# Reshaping an antibody against a DUF4258 protein

A leucine at the end of a helix, with glutamates and a phenylalanine nearby, marked the site where this antibody Fv was modelled. The target was a DUF4258 domain-containing protein from Hyphomicrobiales.

Target sequence: MTPAKGAAFHFTNHALAMMAERSIAREWVERTLLEPEHVEPDPRHAAVLRAFRPLPERDGRVLRVVYRHVDTHFHVITMFLDRGRSK

Starting antibody: VH: QVQLVQSGAEVKKPGASVKLSCKASGFTFLLTYISWVRQAPGQGLEWMGEILIFFGTTNYAQKFQGRVTITADTSTSTAYMELSSLRSEDTAVYYCARKSRYVDRGGGGRLYYYFDSWGQGTLVTVSS VL: DIQMTQSPSSLSASVGDKVTITCHASQGISGSLAWYQQKPGKAPKPLIYAASNLHSGVPSRFSGGGSGADYTLTISSLQPEDFATYYCQQSYSSRWTFGQGTKVEIK

Here is the predicted structure of the unmutated complex.
């Protein structure tokens, strides 16, 4: 049985809405989680992480993905395009 | 339980190719890197390359660029390594290994990688 | 590529001795250093990651340290089961490299 690529990532309804509203491709979120430039813990929630990757598709703006690792997949909570994180 | 189970020993003649397999279980294969590392008799460990399963993207050691091909089949959770134009110097035990990522929460979010699980190894003997 | 040089290449020590193995990188690697233990005929096993973190199930007599380009593995009280070859490995660059190994023999 072949696991679907989509089963590796779970998106909250809020995350899906933000992606649609801001034209953030699912592939950009996947790339950011699998090949981040930087990852840091969320200061308020020990199990929550923030992954960062510049997007060439958006003129090098940094995509920030807020997520948890849940045993077998990434649980995507939300994301932002950061102007202040250009490096 | 994380397991990497490799194919059996191979005997090859110079000039031939070999394709080894590494079947994964106990973890989400799609979300990982699988690397190949070899060890010639009495010698140290030598990194050959890796594949990021989700995207199928590879990165090879310069020494093996052009001779090694690392692939994966997500339907069987199996990674492969093919080495072409074999020479006697390619006689070695070939390991697959899972790359793991550690996030240092106290060090400004630095990422650290290492091999946290290894296959049992596959002996490839290249002789006339 | 980053060259990793271990010292010594081999050593003999008695049960109970303190053993220190060093690993020198050809450039700074910012703690992106792991240690593996390999016994004859077996696959390597992880010992230390991120220079100083013990992998799950590794006895507390093992410790790692160092920074920049210079790192150490210490066994505080050598046991018979520690007879093995030890490898350091950098993960700082995209092309990983191993040290040449240190063989620990019990005298």
């Amino acid at each position: 049985m072949t696991p679907a690529k989509g089963a590796a990532f779970h998106f909250t309804n809020h995350a899906l809405a933000m992606m649609a509203e801001r034209s953030i491709a699912r592939e950009w979120v996947e790339r950011t989680l699998l090949e981040p430039e930087h990852v840091e813990p969320d200061p308020r929630h020990a199990a929550v992480l923030r992954a960062f990757r510049p997007l060439p598709e958006r003129d090098g703006r940094v995509l920030r993905v807020v997520y948890r690792h849940v045993d077998t997949h990434f649980h995507v909570i939300t994301m932002f395009l950061d102007r202040g994180r250009s490096k | 339980q994380v397991q990497l189970v490799q194919s059996g020993a191979e005997v090859k003649k110079p000039g031939a190719s070999v394709k080894l397999s590494c079947k994964a279980s106990g973890f989400t294969f799609l979300l990982t890197y699988i690397s190949w590392v070899r060890q010639a008799p009495g010698q140290g460990l030598e990194w050959m390359g890796e594949i990021l399963i989700f995207f199928g993207t590879t990165n090879y050691a310069q020494k093996f660029q052009g001779r090694v091909t690392i692939t994966a089949d997500t339907s069987t959770s199996t990674a492969y390594m093919e080495l072409s134009s074999l020479r006697s110097e390619d006689t070695a035990v070939y390991y697959c290994a899972r790359k793991s990522r550690y996030v240092d929460r106290g060090g400004g979010g630095r990422l650290y990688y290492y091999f946290d699980s290894w296959g049992q190894g596959t002996l490839v003997t290249v002789s006339s | 590529d980053i060259q990793m040089t271990q010292s010594p290449s081999s050593l003999s020590a008695s049960v109970g001795d303190k053993v220190t193995i060093t690993c020198h990188a050809s450039q700074g690697i910012s703690g992106s250093l792991a240690w593996y233990q390999q016994k004859p005929g077996k696959a390597p096993k992880p010992l230390i990651y991120a220079a100083s973190n013990l992998h799950s199930g590794v006895p507390s007599r093992f410790s790692g340290g160092g920074s920049g380009a210079d790192y150490t593995l210490t066994i505080s009280s050598l046991q018979p089961e520690d007879f093995a070859t030890y490898y350091c490995q950098q993960s700082y660059s995209s092309r990983w490299t191993f040290g040449q190994g240190t063989k620990v023999e019990i005298k």

However plausible, the structures and binding effects described here were computed, not measured. H: and L: denote the antibody's heavy and light chains, each numbered sequentially, and target residues carry no prefix.

That leucine, Leu34, lay against H:Phe54 and H:Phe55 of CDR-H2. CDR-H1 reached Phe9 and Phe74, while CDR-H3 ran past Pro36 and Val39. This starting design was the first running best.

## Design 1

The first design combined H:Phe54→Asn + H:Arg105→Ser + H:Leu111→Phe. H:Phe54 had nestled among Lys5, Phe9, Glu30 and Leu34, its backbone hydrogen-bonded to Lys5. In CDR-H3, H:Arg105 had bonded to the Ala46 backbone, and H:Leu111 had covered Pro36 and Val39.

The calculation strongly disfavored the combination and found no reliable pose. Replacing a well-packed ring with a small amide was a plausible cause, though the swaps could not be separated.

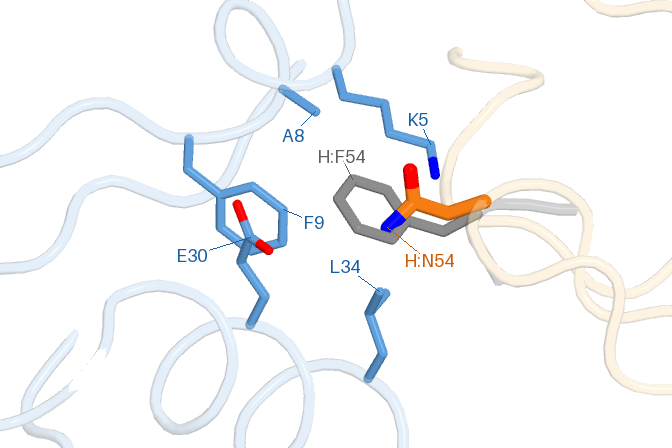
H:Phe54→Asn laid onto the earlier pose near Lys5, Phe9, Glu30 and Leu34, with the old side chain gray, the new one orange and target residues blue. These views use one predicted model apiece and draw its polar contacts as dashes; the description keeps to bonds found in a majority of the models.

## Design 2

Next came H:Leu52→Met + H:Arg101→Lys + H:Gly108→Asp. H:Leu52 of CDR-H2 had rested on Glu35. In CDR-H3, H:Arg101 had leaned on Pro36 and hydrogen-bonded to the Leu33 backbone, while H:Gly108 had grazed His38.

This set was heavily disfavored, and its placement was uncertain. Lysine may have failed to reproduce arginine's bonding geometry, or aspartate may have been repelled by the glutamates of the nearby target strand.

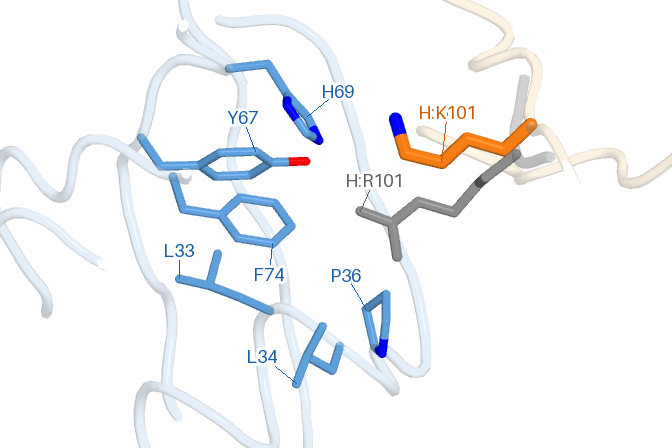
H:Arg101→Lys superposed on the earlier pose beside Leu33, Leu34 and Pro36.

## Design 3

H:Leu31→Ile + H:Leu52→Gly replaced the CDR-H1 leucine that had fitted against Ala8, Phe9 and Phe74, along with the one over Glu35.

The pair was disfavored by the calculation. With no trustworthy pose to inspect, the reason remained a guess: isoleucine branches closer to the backbone and might have fitted the aromatic patch poorly, while glycine offered no side chain to pack.

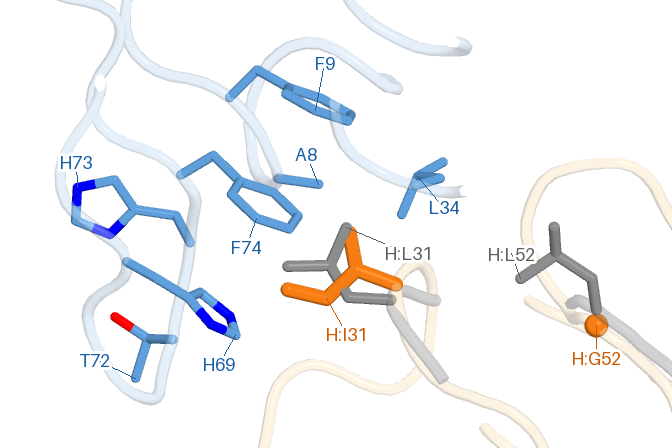
H:Leu31→Ile + H:Leu52→Gly, shown with Ala8, Phe9, Leu34 and Phe74.

## Design 4

In H:Leu52→Phe + H:Phe55→Leu + H:Leu111→Phe, each swap exchanged one hydrophobic residue for another. H:Leu52 had touched Glu35, H:Phe55 had lain across Glu30, Arg31 and Leu34, and H:Leu111 had met Pro36 and Val39.

The calculation disfavored this by a wide margin, leaving the start as the running best. No dependable pose emerged, which suggested that shape mattered as well as hydrophobicity somewhere among these positions.

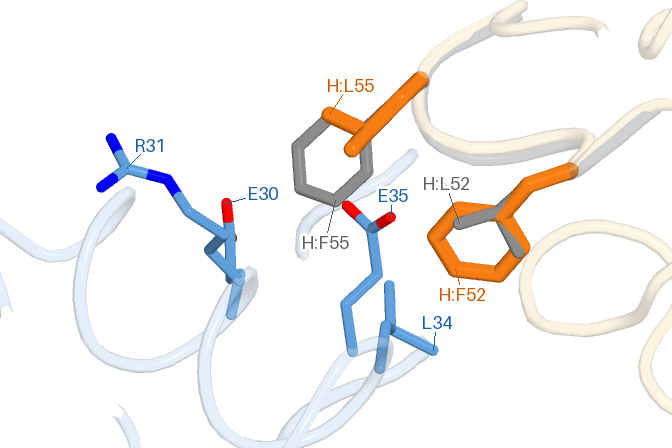
H:Phe55→Leu + H:Leu52→Phe laid onto the earlier pose by Glu30, Arg31, Leu34 and Glu35.

## Design 5

H:Arg105→Phe, tried alone, removed the arginine that had hydrogen-bonded to the Ala46 backbone.

The calculation favored it, and it became the running best. The ring settled against Val39, Glu40, Pro41 and Leu49. Elsewhere, H:Tyr33 gained a hydrogen bond to Glu35, and H:Leu111 drew away from Val39. Covering this largely nonpolar strand surface was probably worth more than a polar contact from a flexible arginine.

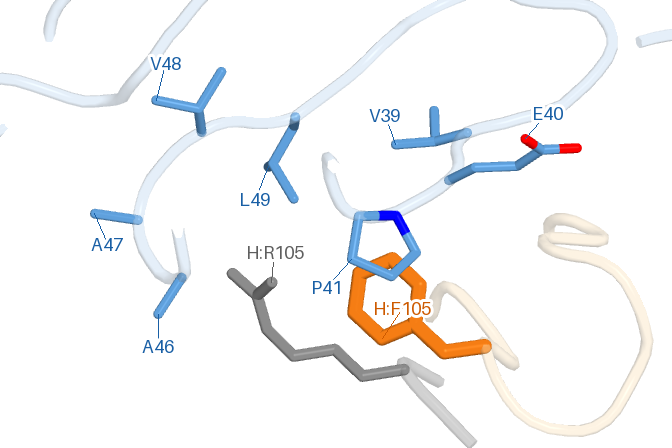
H:Arg105→Phe with Val39, Glu40, Pro41, Ala46 and Leu49.

## Design 6

On that background came H:Thr28→Arg + H:Phe55→Ser. H:Thr28 of CDR-H1 had hydrogen-bonded to Thr72, and H:Phe55 by now spanned Glu27, Glu30, Arg31 and Leu34.

The design was strongly disfavored and could not be placed with confidence. Even charged helix residues offer carbon-rich stems for a ring to lie on, and serine was probably too small and polar to cover them. The arginine may also have contributed.

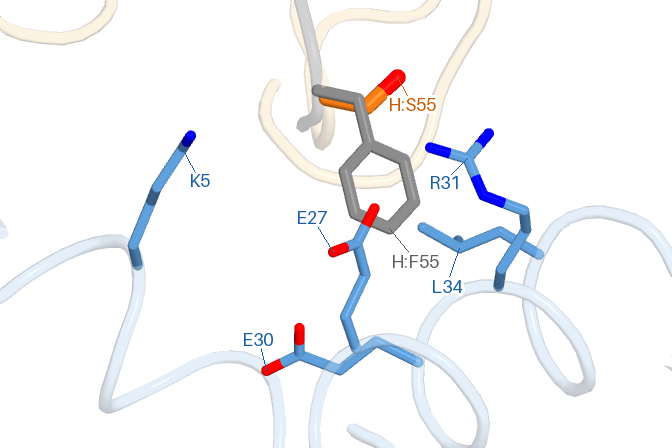
H:Phe55→Ser superposed on the earlier pose near Glu27, Glu30, Arg31 and Leu34.

## Design 7

H:Gly109→Arg added a side chain where CDR-H3 had made a backbone-to-backbone hydrogen bond with Val39.

This single swap was sharply disfavored by the calculation. The pose shifted, the backbone bond disappeared, and the arginine only brushed His38, Val39 and Glu40. H:Tyr33 also lost its bond to Glu35, and H:Leu111 left His38. Glycine's small size or conformational freedom probably let the loop lie close along the target strand.

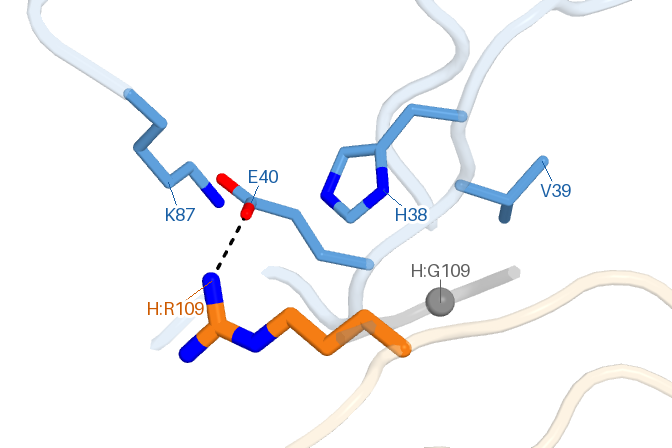
H:Gly109→Arg beside His38, Val39 and Glu40.

## Design 8

This design carried H:Phe54→Tyr + H:Val103→Thr + H:Phe115→Leu. H:Phe54 had sat among Lys5, Phe9, Glu30 and Leu34. In CDR-H3, H:Val103 had touched Val39, whereas H:Phe115 had made no lasting target contact.

Favored by the calculation, all three swaps passed into the running best. H:Tyr54 kept the old contacts and added hydrogen bonds to Glu30 and the Gly6 backbone. H:Thr103 still met Val39, and H:Leu115 had no regular partner on the target. A hydroxyl finding polar partners at the edge of the ring's pocket was the likeliest explanation, but no design isolated it.

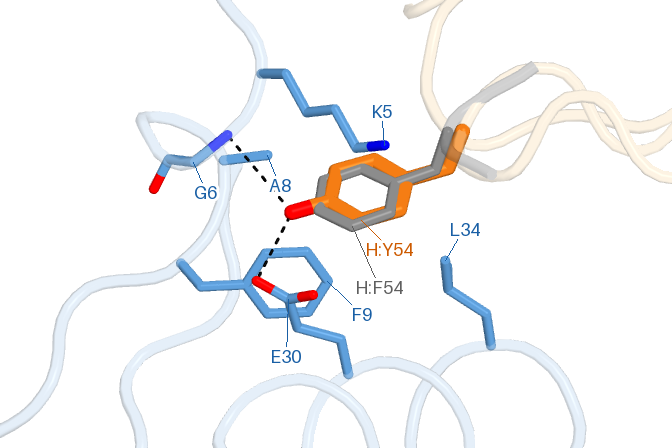
H:Phe54→Tyr among Lys5, Gly6, Phe9, Glu30 and Leu34.

## Design 9

The next swaps were H:Thr28→Ser + H:Phe105→Ile + H:Gly109→Leu. H:Thr28 had been resting on Pro3, H:Phe105 had covered Val39, Glu40, Pro41 and Leu49, and H:Gly109 had paired with the Val39 backbone.

The calculation heavily disfavored them. H:Ser28 touched Thr72, H:Ile105 reached only Pro41, and H:Leu109 lay against His38 and Glu40 without the backbone bond. H:Leu111 regained Val39, but H:Tyr33 lost its bond to Glu35. Thinner coverage of the strand and broken backbone pairing probably both counted.

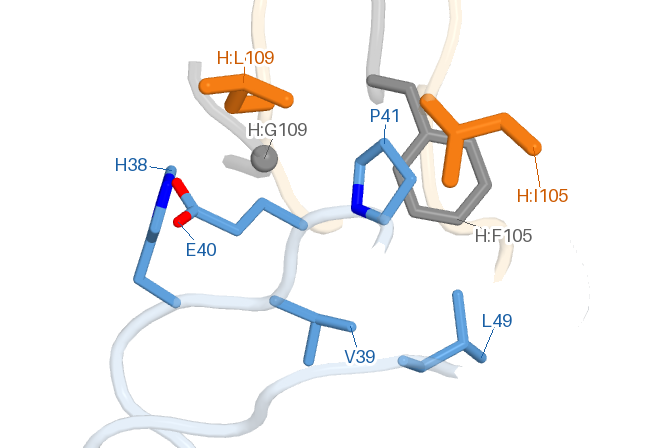
H:Phe105→Ile + H:Gly109→Leu with His38, Val39, Glu40, Pro41 and Leu49.

## Design 10

H:Leu52→Pro changed only the residue that had rested on Glu35.

It was disfavored relative to the running best. Proline made no persistent contact, H:Phe55 traded Glu30 for Glu35, and the framework residue H:Ser77 lost a hydrogen bond to Thr2. Leucine may have helped to position its CDR-H2 neighbours as well as supplying its own contact.

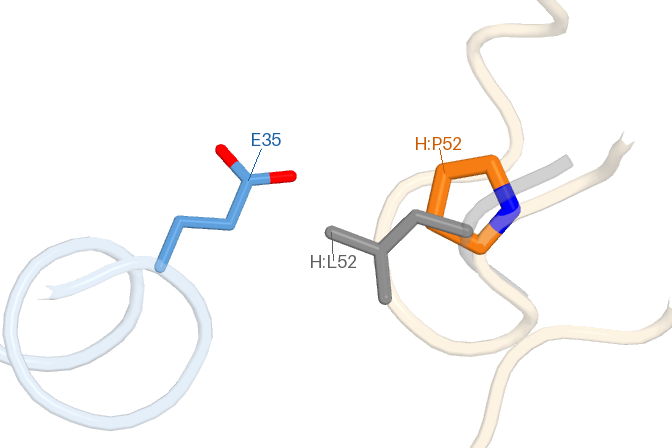
H:Leu52→Pro next to Glu35.

## Design 11

H:Thr32→Ser + H:Tyr33→Phe trimmed adjacent CDR-H1 residues. The threonine had no consistent target contact, while the tyrosine had hydrogen-bonded to Glu35.

The calculation favored the pair, and both were carried forward. H:Ser32 likewise made no lasting contact, and H:Phe33 merely skimmed Leu34 and Glu35. These contacts did not explain the gain, though the hydrogen bond was apparently dispensable here.

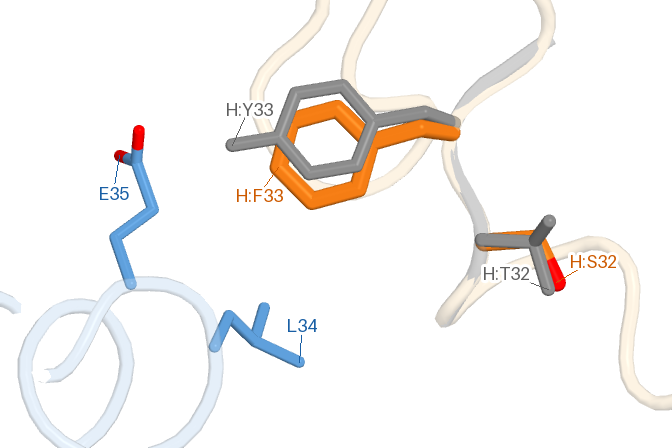
H:Tyr33→Phe + H:Thr32→Ser near Leu34 and Glu35.

## Design 12

With H:Tyr54→Lys + H:Gly109→Val, the design altered the ring that had packed among Lys5, Phe9, Glu30 and Leu34 and bonded to Gly6 and Glu30, together with the glycine paired to Val39.

The result was strongly disfavored. In a shifted pose, H:Lys54 formed a salt bridge with Glu30, and H:Val109 met Val39, Glu40, Pro41 and Leu49 but lacked the backbone bond. H:Leu31 lost Phe74, and H:Phe55 lost Glu30 and Leu34. The new contacts seemingly could not repay the disruption of the original fit.

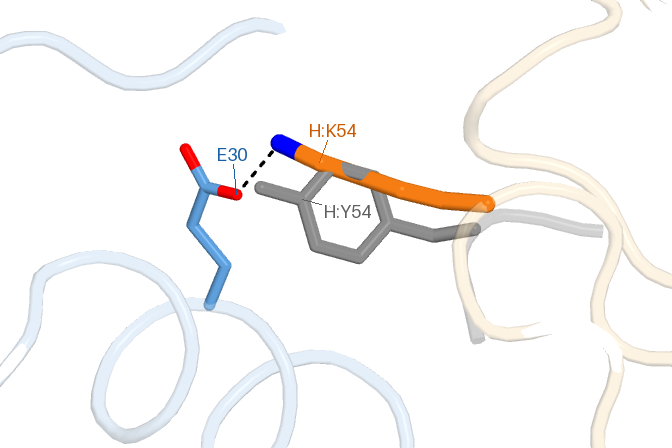
H:Tyr54→Lys beside Glu30, with the old binder laid onto the new pose.

## Design 13

H:Gly106→Ile enlarged a CDR-H3 residue that had made no sustained contact with the target.

The calculation was essentially indifferent, so the running best kept its glycine. Isoleucine found no stable partner either, although H:Phe33 settled onto Glu35. Unlike H:Gly109, this position appeared to have room for a side chain.

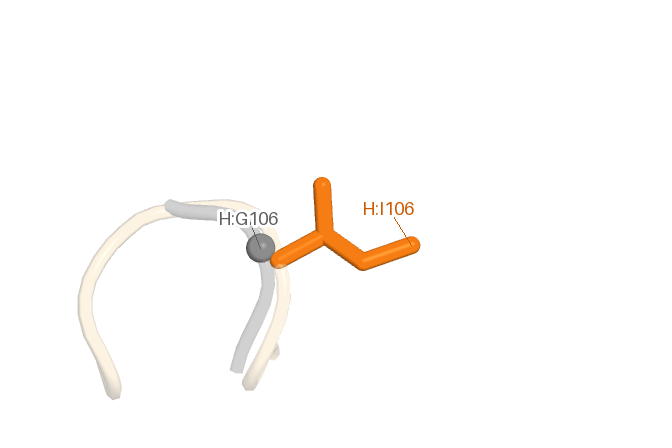
H:Gly106→Ile, with no target residue close enough to be drawn.

## Design 14

Here the swaps were H:Phe55→Glu + H:Thr103→Phe + H:Gly108→Tyr. H:Phe55 had covered Glu27, Glu30, Arg31 and Leu34, H:Thr103 had met Val39, and H:Gly108 had lightly touched His38 and Glu40.

They were disfavored by a large margin, with no convincing pose. Glutamate would have put negative charge near Glu27 and Glu30, and the new rings may have crowded CDR-H3.

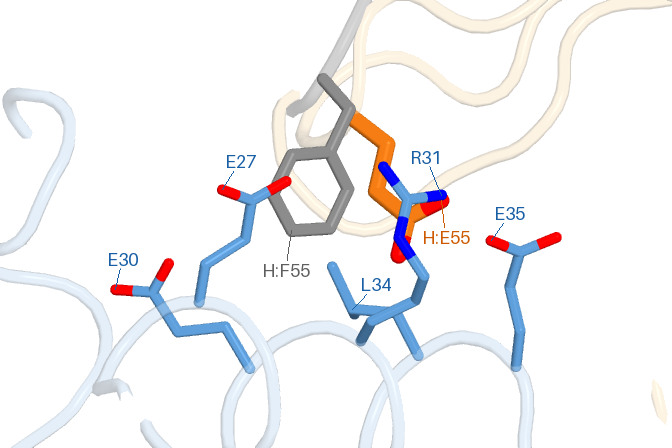
H:Phe55→Glu laid onto the earlier pose by Glu27, Glu30, Arg31 and Leu34.

## Design 15

H:Thr28→Asn + H:Phe55→Trp + H:Arg101→Tyr replaced residues that had rested, respectively, on Thr72, the helix face from Glu27 to Leu34, and Pro36.

The calculation strongly disfavored the set and left its pose unresolved. Tryptophan may have been too bulky for the space phenylalanine occupied, although either companion swap could have been responsible.

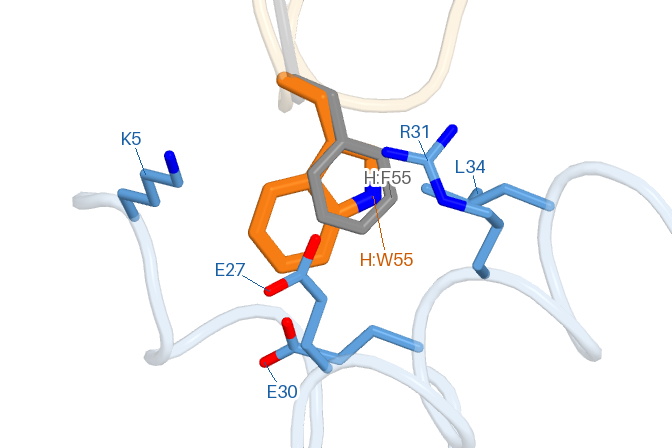
H:Phe55→Trp superposed on the earlier pose near Glu27, Glu30, Arg31 and Leu34.

## Design 16

This design joined H:Thr28→Arg + H:Leu31→Asp + H:Phe55→Leu. H:Thr28 had touched Thr72, H:Leu31 had fitted among Ala8, Phe9, Leu34 and Phe74, and H:Phe55 had lain along the helix.

It was heavily disfavored by the calculation, and the running best stood. No reliable pose was obtained. Placing aspartate in a hydrophobic patch was a likely penalty, perhaps compounded by losing the flat ring on the helix.

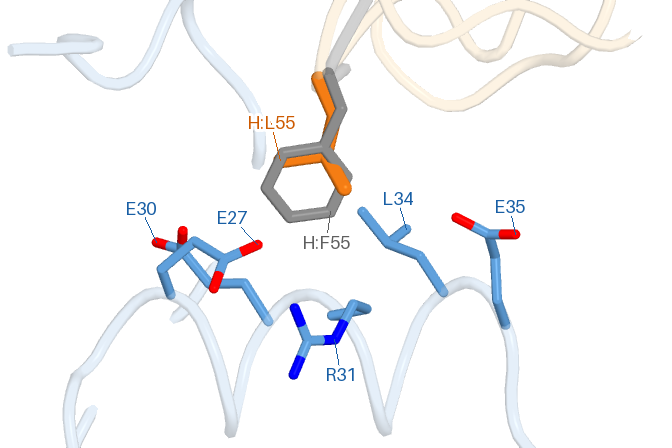
H:Phe55→Leu with Glu27, Glu30, Arg31, Leu34 and Glu35.

## What the target wanted

Design 11 was the overall best, strongly favored by the calculation over the start. It carried H:Thr32→Ser + H:Tyr33→Phe + H:Phe54→Tyr + H:Val103→Thr + H:Arg105→Phe + H:Phe115→Leu, and its confidently predicted interface was made by the heavy chain.

Final antibody: VH: QVQLVQSGAEVKKPGASVKLSCKASGFTFLLSFISWVRQAPGQGLEWMGEILIYFGTTNYAQKFQGRVTITADTSTSTAYMELSSLRSEDTAVYYCARKSRYTDFGGGGRLYYYLDSWGQGTLVTVSS VL: DIQMTQSPSSLSASVGDKVTITCHASQGISGSLAWYQQKPGKAPKPLIYAASNLHSGVPSRFSGGGSGADYTLTISSLQPEDFATYYCQQSYSSRWTFGQGTKVEIK

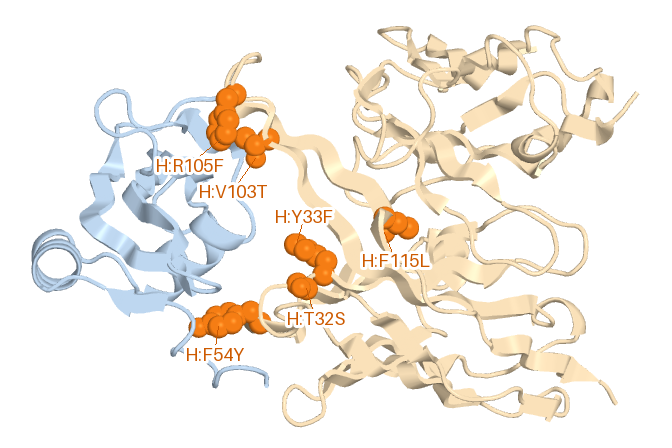
The whole final complex, with the target pale blue, the binder pale orange and side chains that differ from the start as orange spheres.

The predictions favored hydrophobic and aromatic cover around Leu34: H:Leu31 against Phe9 and Phe74, H:Phe55 along the helix, H:Leu52 on Glu35, and H:Tyr54 both packing and hydrogen-bonding to Gly6 and Glu30. Among these positions, only H:Leu52 was changed alone, so the other preferences were inferred from contacts and combined swaps.

Along the Val39 strand, single swaps gave firmer guidance. The predictions favored the ring of H:Phe105 over Pro41 and Leu49, and the bare backbone of H:Gly109 paired with Val39. H:Arg101, H:Thr103 and H:Leu111 completed the packing around Pro36 and Val39.

The changes to avoid, by these predictions, were adding a side chain at H:Gly109, replacing H:Leu52 with proline and, less certainly, removing the well-packed rings or bringing charge into the Phe9 patch. Close fit appeared to matter more than polar bonds as such, since favored designs gave up hydrogen bonds and a disfavored one gained a salt bridge.